# Editing a nanobody against the minor tail protein of Pikminvirus pikmin

Target, the minor tail protein (possibly a single domain of it): MVTTSIGASQNMGAPWGAFHGGVTTWNNVRYAKNGNIKIQLTDVSPGGVVFYKAVMKIWVCDINGNAILGPATVTKYWGSDSAWVTIGSFTPSRGGKTVIGPDGKPLGAFRLRTSFDHISLDSAGRPMPSPTWGSWTANLYHH

Starting nanobody, numbered sequentially rather than by an antibody scheme: QVQLQESGGGLVQAGGSLRLSCAASGNPEDLRILGWYRQAPGKEREFVAAISINGVTKYADSVKGRFTISRDNAKNTVYLQMNSLKPEDTAVYYCASLATLYWGQGTQVTVSS

The predicted pose of the binder on its target:
């Protein structure tokens, strides 16, 4: 079992301004055994003066960046970690690349894909009307 | 539906203190994040402070160290303790539910020199 703290910066949408966040498929390749892949958002910094919530969509992708699990939807409110959300049950052969782990058992490759939308307010209490460049952190769980 | 009722405004001399209260009711989701904005005559409304249901706070730079936001989740009430008041703090203070963008009617705070 592996739990890792992860994070990145990416464009984040502000849907009240009719902009949804762009999708990013991350180049970082990870390896897992058969079993559930889960995520918990721990921070989102979308750039407004006051942040209310963010909604992440997250996929598990194969080595070529094609989605094989998800999307799962993860909601984070300001001041609280998100719930743990299961993206799906991973099968190593679906990753498109397998390596042999230290215990001699196969590990399958996977990559992550994410998008974010948020509701945040400017200094006058207006909803942010345009996409922001924001940062996020999460806990990632896999076998 | 969210309802917000402010109280505690009034007239105070510079250097004095006031405590504002906001009684909130509605769907618990809509009450997760409560805050205060203020608007002085002829000026744009500005952020003062916000507090999450877990007690995490944020303040505008102009009020840090002088104002304290708190909440009582059992009563769904948020408070703004305002100390070391200045004439520049004169404004209508609005309680807000940040989930819904609902605003209270406001309470007048007037700080005399």
């Amino acid at each position: 079992m592996v739990t890792t703290s992860i994070g990145a910066s990416q464009n984040m949408g502000a849907p009240w301004g009719a902009f949804h966040g762009g999708v990013t498929t991350w180049n970082n390749v990870r390896y897992a055994k058969n079993g559930n892949i889960k995520i918990q958002l721990t921070d989102v910094s979308p750039g407004g003066v006051v942040f209310y919530k963010a909604v992440m969509k997250i996929w598990v992708c194969d080595i070529n960046g094609n989605a094989i699990l998800g999307p799962a939807t993860v909601t984070k409110y300001w001041g609280s970690d998100s719930a743990w959300v299961t993206i799906g049950s991973f099968t190593p052969s679906r990753g498109g690349k397998t390596v042999i782990g230290p215990d001699g058992k196969p590990l399958g490759a996977f990559r992550l894909r994410t998008s974010f939308d948020h509701i945040s307010l400017d200094s006058a209490g207006r909803p942010m009307p345009s996409p922001t460049w924001g940062s996020w952190t999460a806990n990632l769980y896999h076998h | 539906q969210v309802q917000l009722q402010e109280s505690g405004g009034g007239l105070v001399q510079a250097g004095g203190s006031l405590r504002l209260s906001c009684a909130a009711s509605g769907n618990p989701e809509d009450l997760r994040i409560l805050g205060w904005y203020r608007q002085a005559p002829g000026k744009e409304r500005e952020f003062v402070a916000a507090i999450s249901i877990n007690g995490v706070t944020k303040y505008a730079d102009s009020v840090k160290g002088r104002f304290t936001i708190s909440r009582d989740n059992a009563k769904n009430t948020v408070y703004l303790q305002m100390n070391s008041l200045k004439p520049e703090d004169t404004a209508v203070y609005y309680c807000a539910s940040l989930a819904t963008l609902y605003w209270g009617q406001g309470t007048q705070v007037t700080v005399s020199s």

All structures and binding effects here are computed predictions, not experimental findings.

## Trial 1: Lys58→Phe

The starting nanobody is our baseline. Its Lys58, in CDR2, lies against target Trp78 and hydrogen-bonds to the backbone of target Val49. Replacing it with Phe is a large predicted setback. The variant cannot be placed reliably on the target, so we have no new contacts to read. A rigid ring may fit poorly where lysine's flexible chain lies.

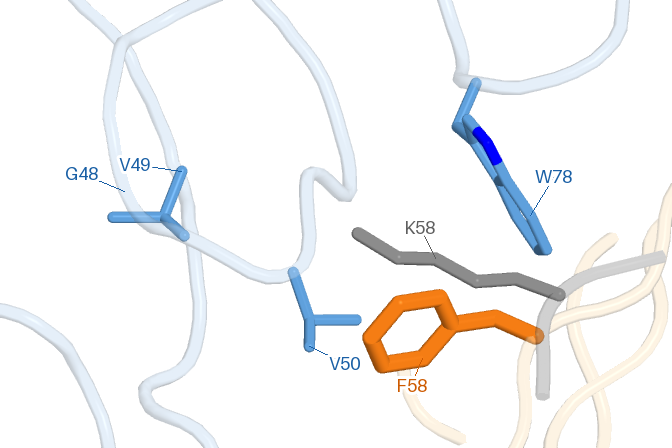
Lys58→Phe near target Val49, Val50 and Trp78, with the old side chain gray, the new one orange and target residues blue. These views use one predicted model apiece and draw its polar contacts as dashes; only those that persist from model to model count as bonds in the text.

## Trial 2: Ile33→Trp and Lys58→Val

Ile33, in CDR1, touches target Tyr52 and Trp78, and Lys58 shares that Trp78 contact. Modeled together, these edits appear to impair binding severely, leaving no dependable pose. Trp may crowd the target's aromatic residues, or Val may lack lysine's reach. A paired edit cannot tell us which.

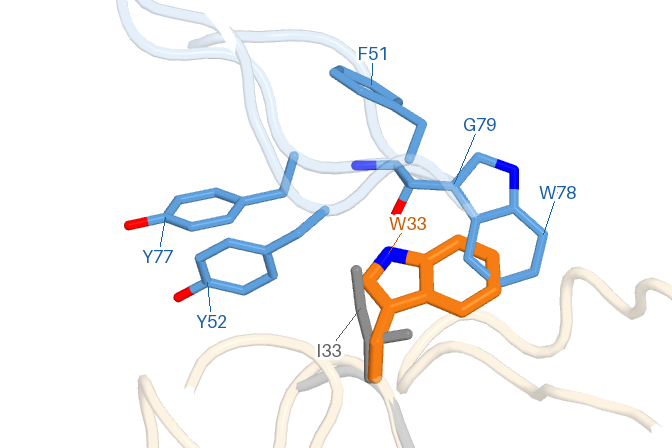
Ile33→Trp, overlaid on the baseline pose, near target Tyr52, Tyr77 and Trp78.

## Trial 3: Ile33→Asp and Ala50→Glu

Like Ile33, CDR2's Ala50 rests against target Trp78. With acids at both positions, predicted affinity drops sharply and no convincing complex forms. Burying a carboxylate strips away its water, a cost that this aromatic patch probably cannot repay.

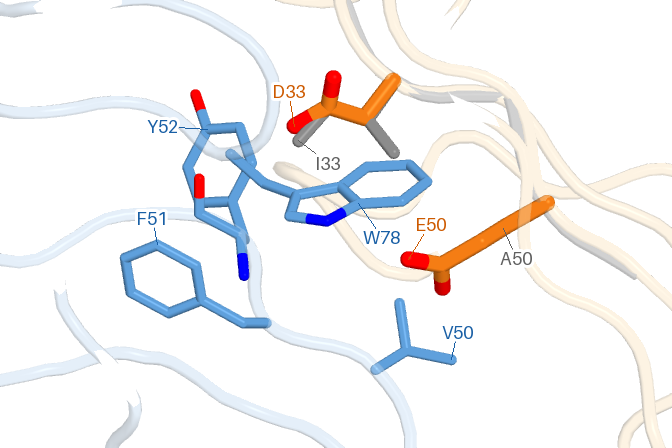
Ile33→Asp and Ala50→Glu, overlaid on the baseline pose, near target Phe51, Tyr52 and Trp78.

## Trial 4: Glu29→Met and Ala99→Asn

Glu29, in CDR1, hydrogen-bonds to target Tyr77, while Ala99, in CDR3, touches target Tyr52. The pair is predicted to leave binding essentially unchanged, so the baseline stays. Met29 only grazes Tyr77, and Asn99 keeps the Tyr52 contact. The lost hydrogen bond seems dispensable, unless the second edit offsets it.

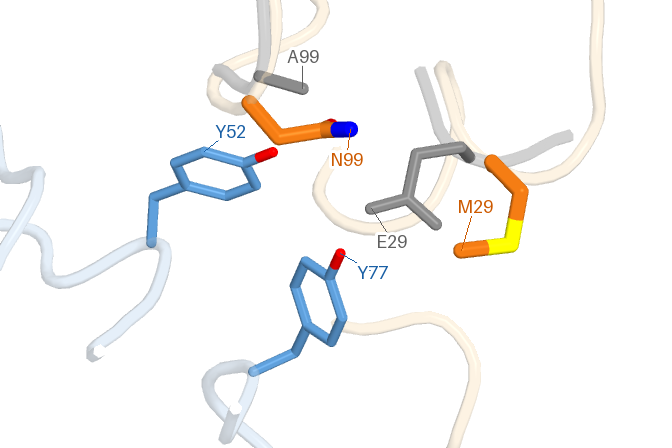
Glu29→Met and Ala99→Asn near target Tyr52 and Tyr77.

## Trial 5: Arg32→Lys and Ile51→Leu

Arg32, in CDR1, leans on target Tyr77, and Ile51, in CDR2, just brushes target Trp78. This variant is expected to perform on a par with the baseline and is not kept. Both conservative replacements preserve those contacts. Binder Ser52 gains a hydrogen bond to the backbone of target Gly79, while binder Lys58 loses its bond to target Val49. That loss suggests the missing bond alone does not explain trial 1.

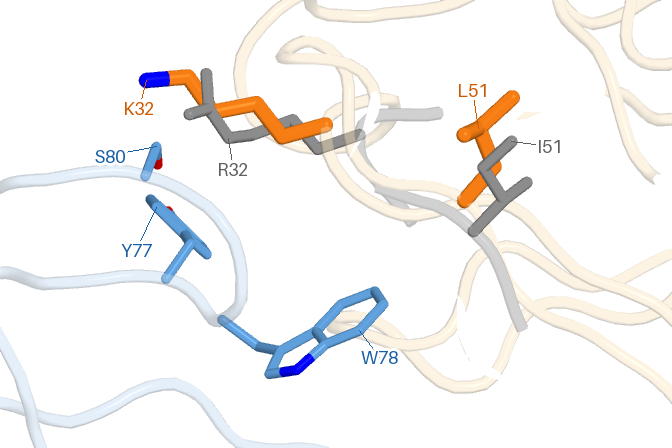
Arg32→Lys and Ile51→Leu near target Tyr77, Trp78 and Ser80.

## Trial 6: Ala50→Leu and Ser52→Met

Ala50 and Ser52 are small CDR2 residues that both sit against target Trp78. Once they are enlarged, the nanobody becomes a much weaker predicted binder, with no trustworthy pose. Hydrophobic side chains often suit tryptophan, but there may be too little room for one or both of these.

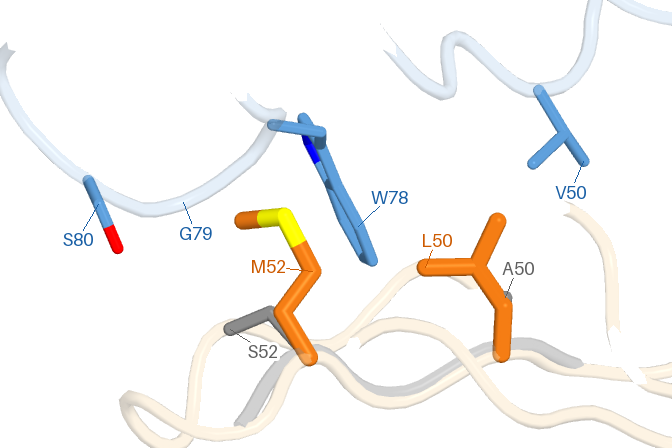
Ala50→Leu and Ser52→Met, overlaid on the baseline pose, near target Val50, Trp78 and Gly79.

## Trial 7: Ile33→Lys and Thr57→Ile

Ile33 meets target Tyr52 and Trp78, whereas CDR2's Thr57 hardly reaches Trp78. The predicted result is a major setback, and the binding position becomes uncertain. Lys33 is the likelier cause, since it brings a charge to an aromatic patch near target Lys53, but neither edit is tested alone.

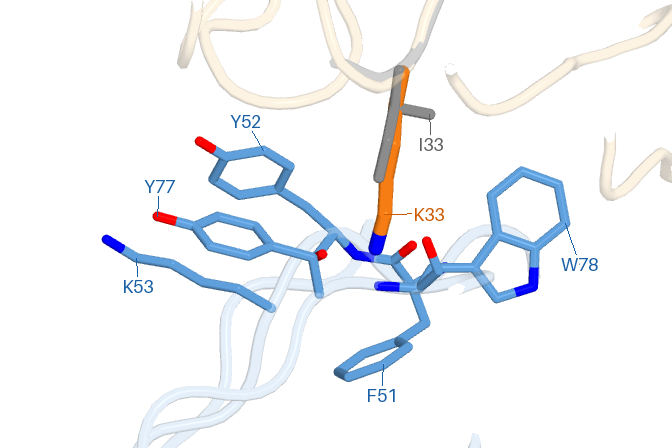
Ile33→Lys, overlaid on the baseline pose, near target Tyr52, Lys53 and Trp78.

## Trial 8: Ser52→Asp

This edit changes only Ser52, beside target Trp78. In the model, it appears to impair binding badly, and the nanobody finds no clear placement. Even this modest increase in size, combined with a negative charge, seems too much so close to the target's Trp78–Gly79 loop.

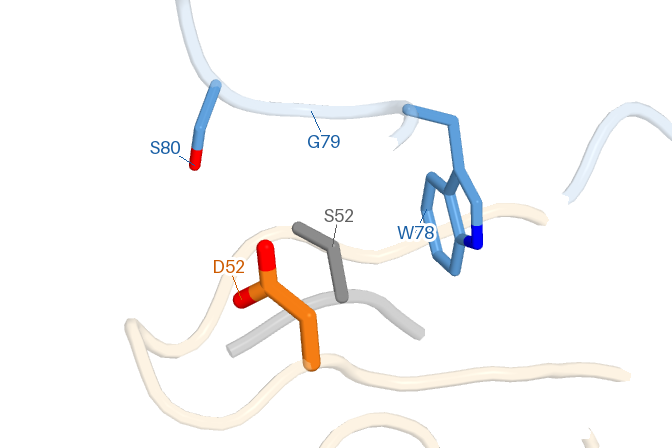
Ser52→Asp near target Trp78, Gly79 and Ser80.

## Trial 9: Ile33→Ser and Ile51→Arg

Ile33 contacts target Tyr52 and Trp78, while Ile51 is at the fringe of Trp78. Predicted affinity stays about level, and the baseline stands. Ser33 keeps Trp78 but loses Tyr52, and Arg51 remains peripheral. Position 33 apparently need not be hydrophobic, since a small, uncharged residue also fits. Position 51 probably accepts a charge because it points largely away from the interface.

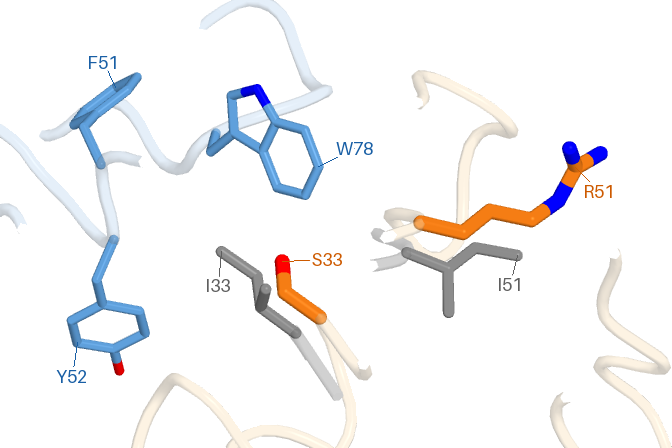
Ile33→Ser and Ile51→Arg near target Phe51, Tyr52 and Trp78.

## Trial 10: Thr57→Asn and Leu101→Ile

Thr57 skims target Trp78, and Leu101, in CDR3, touches target Trp16, Leu121 and Pro127. The edits are predicted to leave the nanobody about as good a binder as the baseline, and are set aside. Asn57 stays marginal, and Ile101 loses Trp16 but holds the other two partners. Similar size and hydrophobicity appear to be enough at 101.

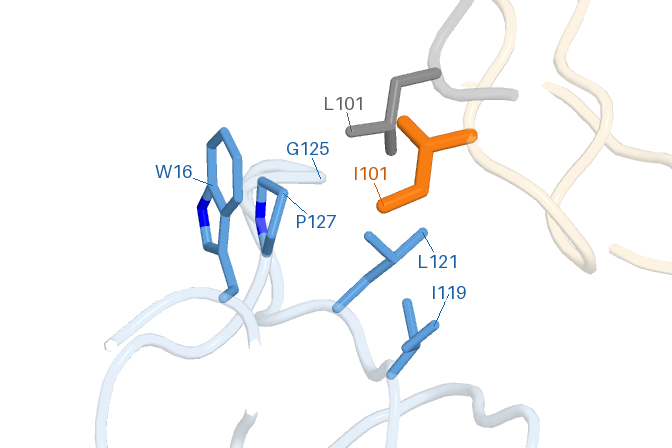
Leu101→Ile near target Trp16, Leu121 and Pro127.

## Trial 11: Ser52→Arg

Here Ser52, the neighbor of target Trp78, takes a long, positive side chain. This form performs far worse than the baseline in prediction and has no credible pose. With both charges disfavored, along with the variant containing neutral Met, limited space is the simplest shared explanation.

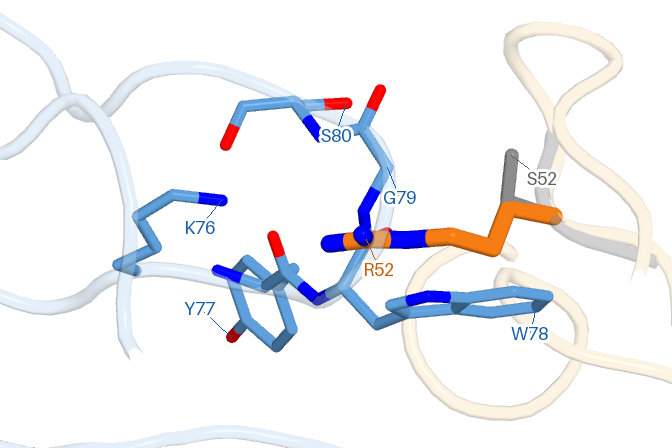
Ser52→Arg, overlaid on the baseline pose, near target Tyr77, Trp78 and Gly79.

## Trial 12: Ile33→Phe and Leu101→Tyr

Aromatic rings replace Ile33, which touches target Tyr52 and Trp78, and Leu101, which touches target Trp16, Leu121 and Pro127. With both in place, the nanobody is predicted to bind more weakly. Phe33 trades Tyr52 for target Tyr77, Tyr101 loses Trp16, and binder Asn54 loses its hydrogen bond to the backbone of target Gly79. Earlier variants shed the Tyr52 and Trp16 contacts without penalty, so the added bulk may instead be disturbing the fit nearby.

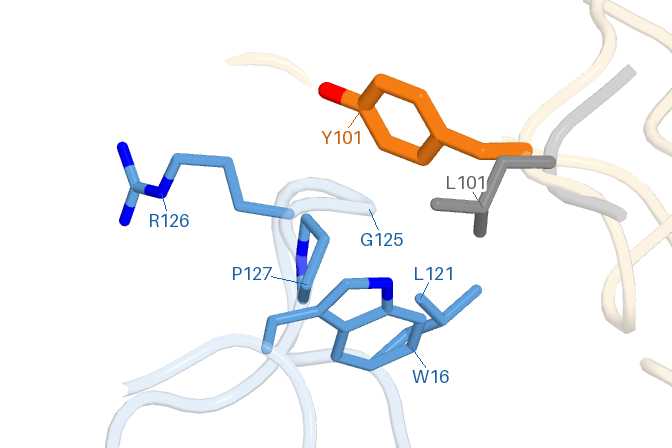
Leu101→Tyr near target Trp16, Leu121 and Pro127.

## Trial 13: Ala99→Phe

The methyl group of Ala99 reaches only target Tyr52. Changing it to Phe is a predicted improvement, and this design becomes the baseline.

The ring contacts target Phe51, Tyr52, Lys53, Tyr77, Ile119, Ser120 and Leu121. It seems to fill a largely hydrophobic pocket that Ala, and the polar Asn of trial 4, leave mostly unused. Binder Ile33 also gains target Tyr77, and binder Ser52 hydrogen-bonds to the backbone of target Gly79. In exchange, binder Glu44, Phe47 and Ala50 lose their packing with target Ala124, Val50 and Trp78, respectively.

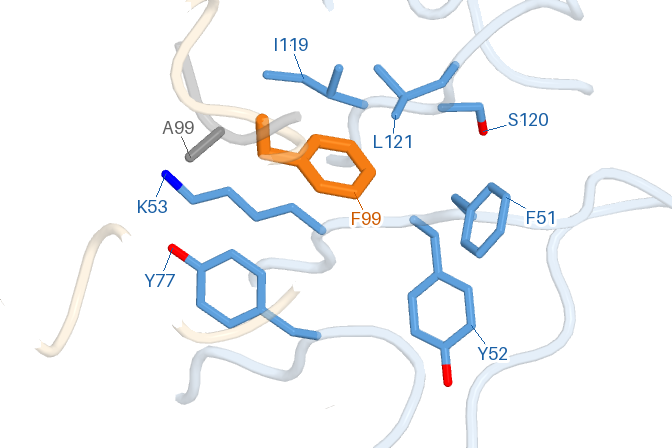
Ala99→Phe among target Phe51, Tyr52, Lys53, Tyr77, Ile119, Ser120 and Leu121.

## Trial 14: Lys58→Tyr

In the Phe99 baseline, Lys58 lies along target Val50, Phe51 and Trp78. The modeled Tyr appears to impair binding, so Lys stays.

Tyr58 keeps the same partners, but the framework contacts shift. Binder Arg45 and Phe47 lose hydrogen bonds to the backbone of target Ala124 and Ser123, and binder Tyr37 loses contact with Ala124. New hydrogen bonds from binder Glu29 to target Tyr77 and from Tyr37 to the backbone of target Gly125 apparently do not compensate. As in trial 1, a stiff ring may keep the surfaces from settling together.

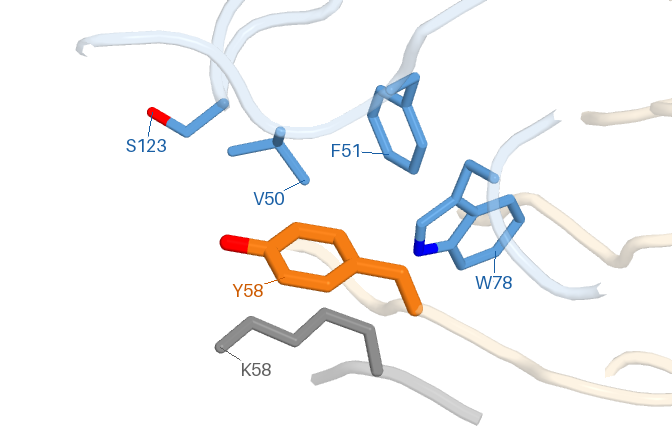
Lys58→Tyr near target Val50, Phe51, Trp78 and Ser123.

## Trial 15: Arg32→Pro and Phe99→Ile

Arg32 now touches target Tyr77 and hydrogen-bonds to target Ser80, while Phe99 occupies the pocket around target Tyr52 and Leu121. Predicted affinity goes up, and both edits enter the baseline.

Pro32 keeps only Tyr77, and Ile99 contacts target Tyr52, Lys53, Ile119 and Leu121, a smaller set than Phe reached. Binder Asn54 picks up a hydrogen bond to Ser80 and binder Leu101 regains target Trp16, while binder Ile33 loses Tyr77. Proline may stiffen CDR1, or Ile may fit the pocket more comfortably. This trial cannot separate their contributions.

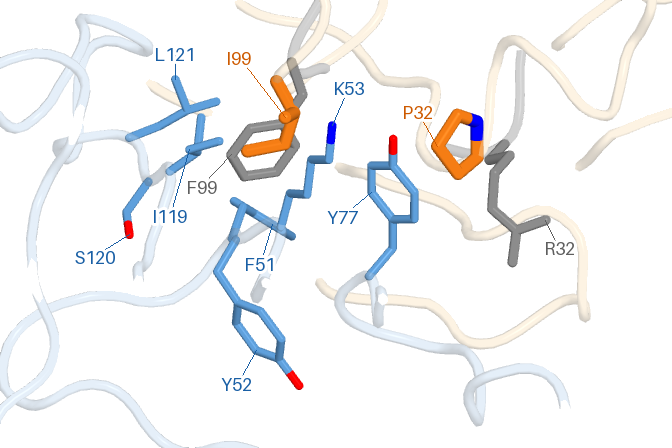
Phe99→Ile and Arg32→Pro near target Tyr52, Lys53, Tyr77, Ile119 and Leu121.

## Trial 16: Pro32→Lys

Pro32 rests against target Tyr77. Swapping it for Lys is predicted to leave a far poorer binder, so Pro stays.

Lys32 still touches Tyr77, and binder Glu29 and Leu101 gain contacts with target Tyr77 and Leu121. However, binder Asn54 loses its bond to target Ser80, and binder Ile99 loses target Tyr52 and Ile119. Why was Lys tolerated in trial 5? There it replaced the similarly flexible Arg, whereas here it removes a backbone constraint that may help seat the neighboring loops.

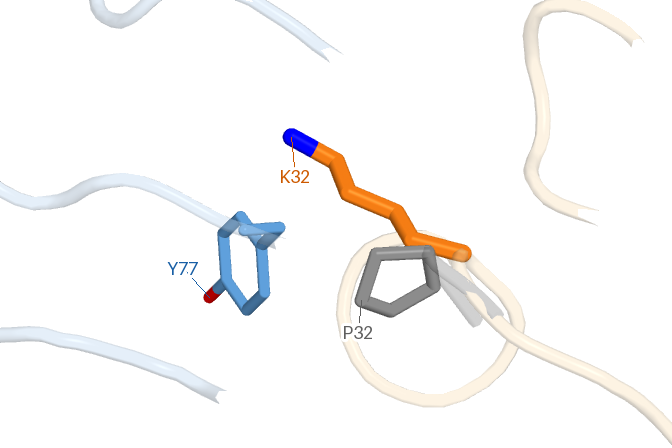
Pro32→Lys beside target Tyr77.

## Trial 17: Ser52→Arg and Ile99→Arg

Ser52 touches target Trp78 and Gly79 and hydrogen-bonds to the latter's backbone. Ile99 sits among target Tyr52, Lys53, Ile119 and Leu121. The double-Arg form is expected to perform far worse than the baseline, and no reliable complex emerges. Arg52 alone was enough for this in trial 11. A positive charge near Lys53 also looks unfavorable, but we cannot judge Arg99 separately.

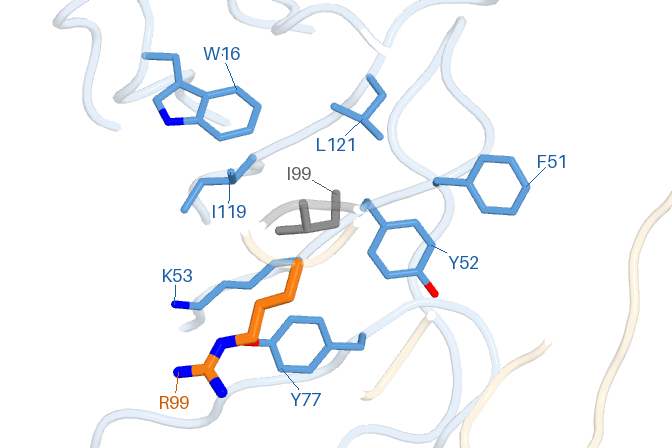
Ile99→Arg, overlaid on the baseline pose, near target Tyr52, Lys53, Ile119 and Leu121.

## What this target wants from a binder

The best design comes from trial 15 and carries Arg32→Pro and Ala99→Ile. It is predicted to bind far better than the starting nanobody, with moderate confidence in the modeled interface.

Final sequence: QVQLQESGGGLVQAGGSLRLSCAASGNPEDLPILGWYRQAPGKEREFVAAISINGVTKYADSVKGRFTISRDNAKNTVYLQMNSLKPEDTAVYYCASLITLYWGQGTQVTVSS

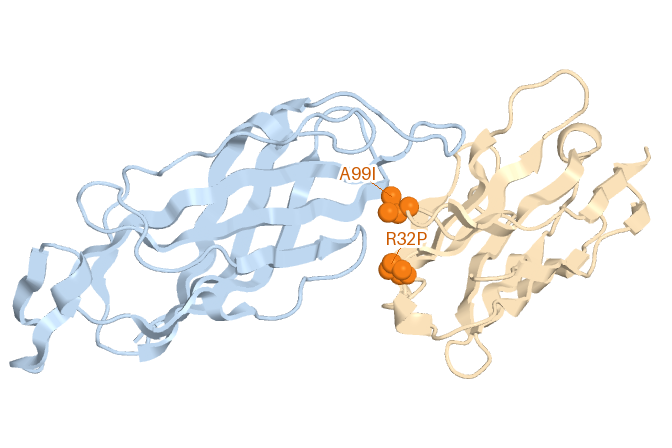
The whole final complex, with the target pale blue, the binder pale orange and side chains that differ from the start shown as orange spheres.

The predictions favor a substantial hydrophobic side chain at binder position 99, facing target Tyr52, Lys53, Ile119 and Leu121. Phe helps on its own, and Ile does better when paired with Pro32, which is strongly preferred over Lys beside target Tyr77. Nearby, binder Leu98 covers target Phe51 and Leu121, and a medium aliphatic residue suits position 101.

Around target Trp78, the predictions favor restraint: small Ser at binder position 52, flexible Lys at 58, and an uncharged residue no bulkier than Ile at 33. Ala is the safest choice at 50, now against target Phe51, although its replacements are tested only in pairs. Binder Asn54 and Val56 complete the contact with the target's Trp78–Ser80 loop, while positions 29, 51 and 57 tolerate some change.

The framework, never edited here, also carries the interface. Binder Tyr37, Arg45 and Trp103 meet target Ala124 and Gly125, binder Phe47 meets target Phe51, and binder Glu44 forms a salt bridge with target Arg126.

The predictions argue against enlarging position 52, placing a ring at 58, or bringing bulk or new charges to positions 33 and 50. They favor filling the pocket at 99 while preserving the close fit around Trp78.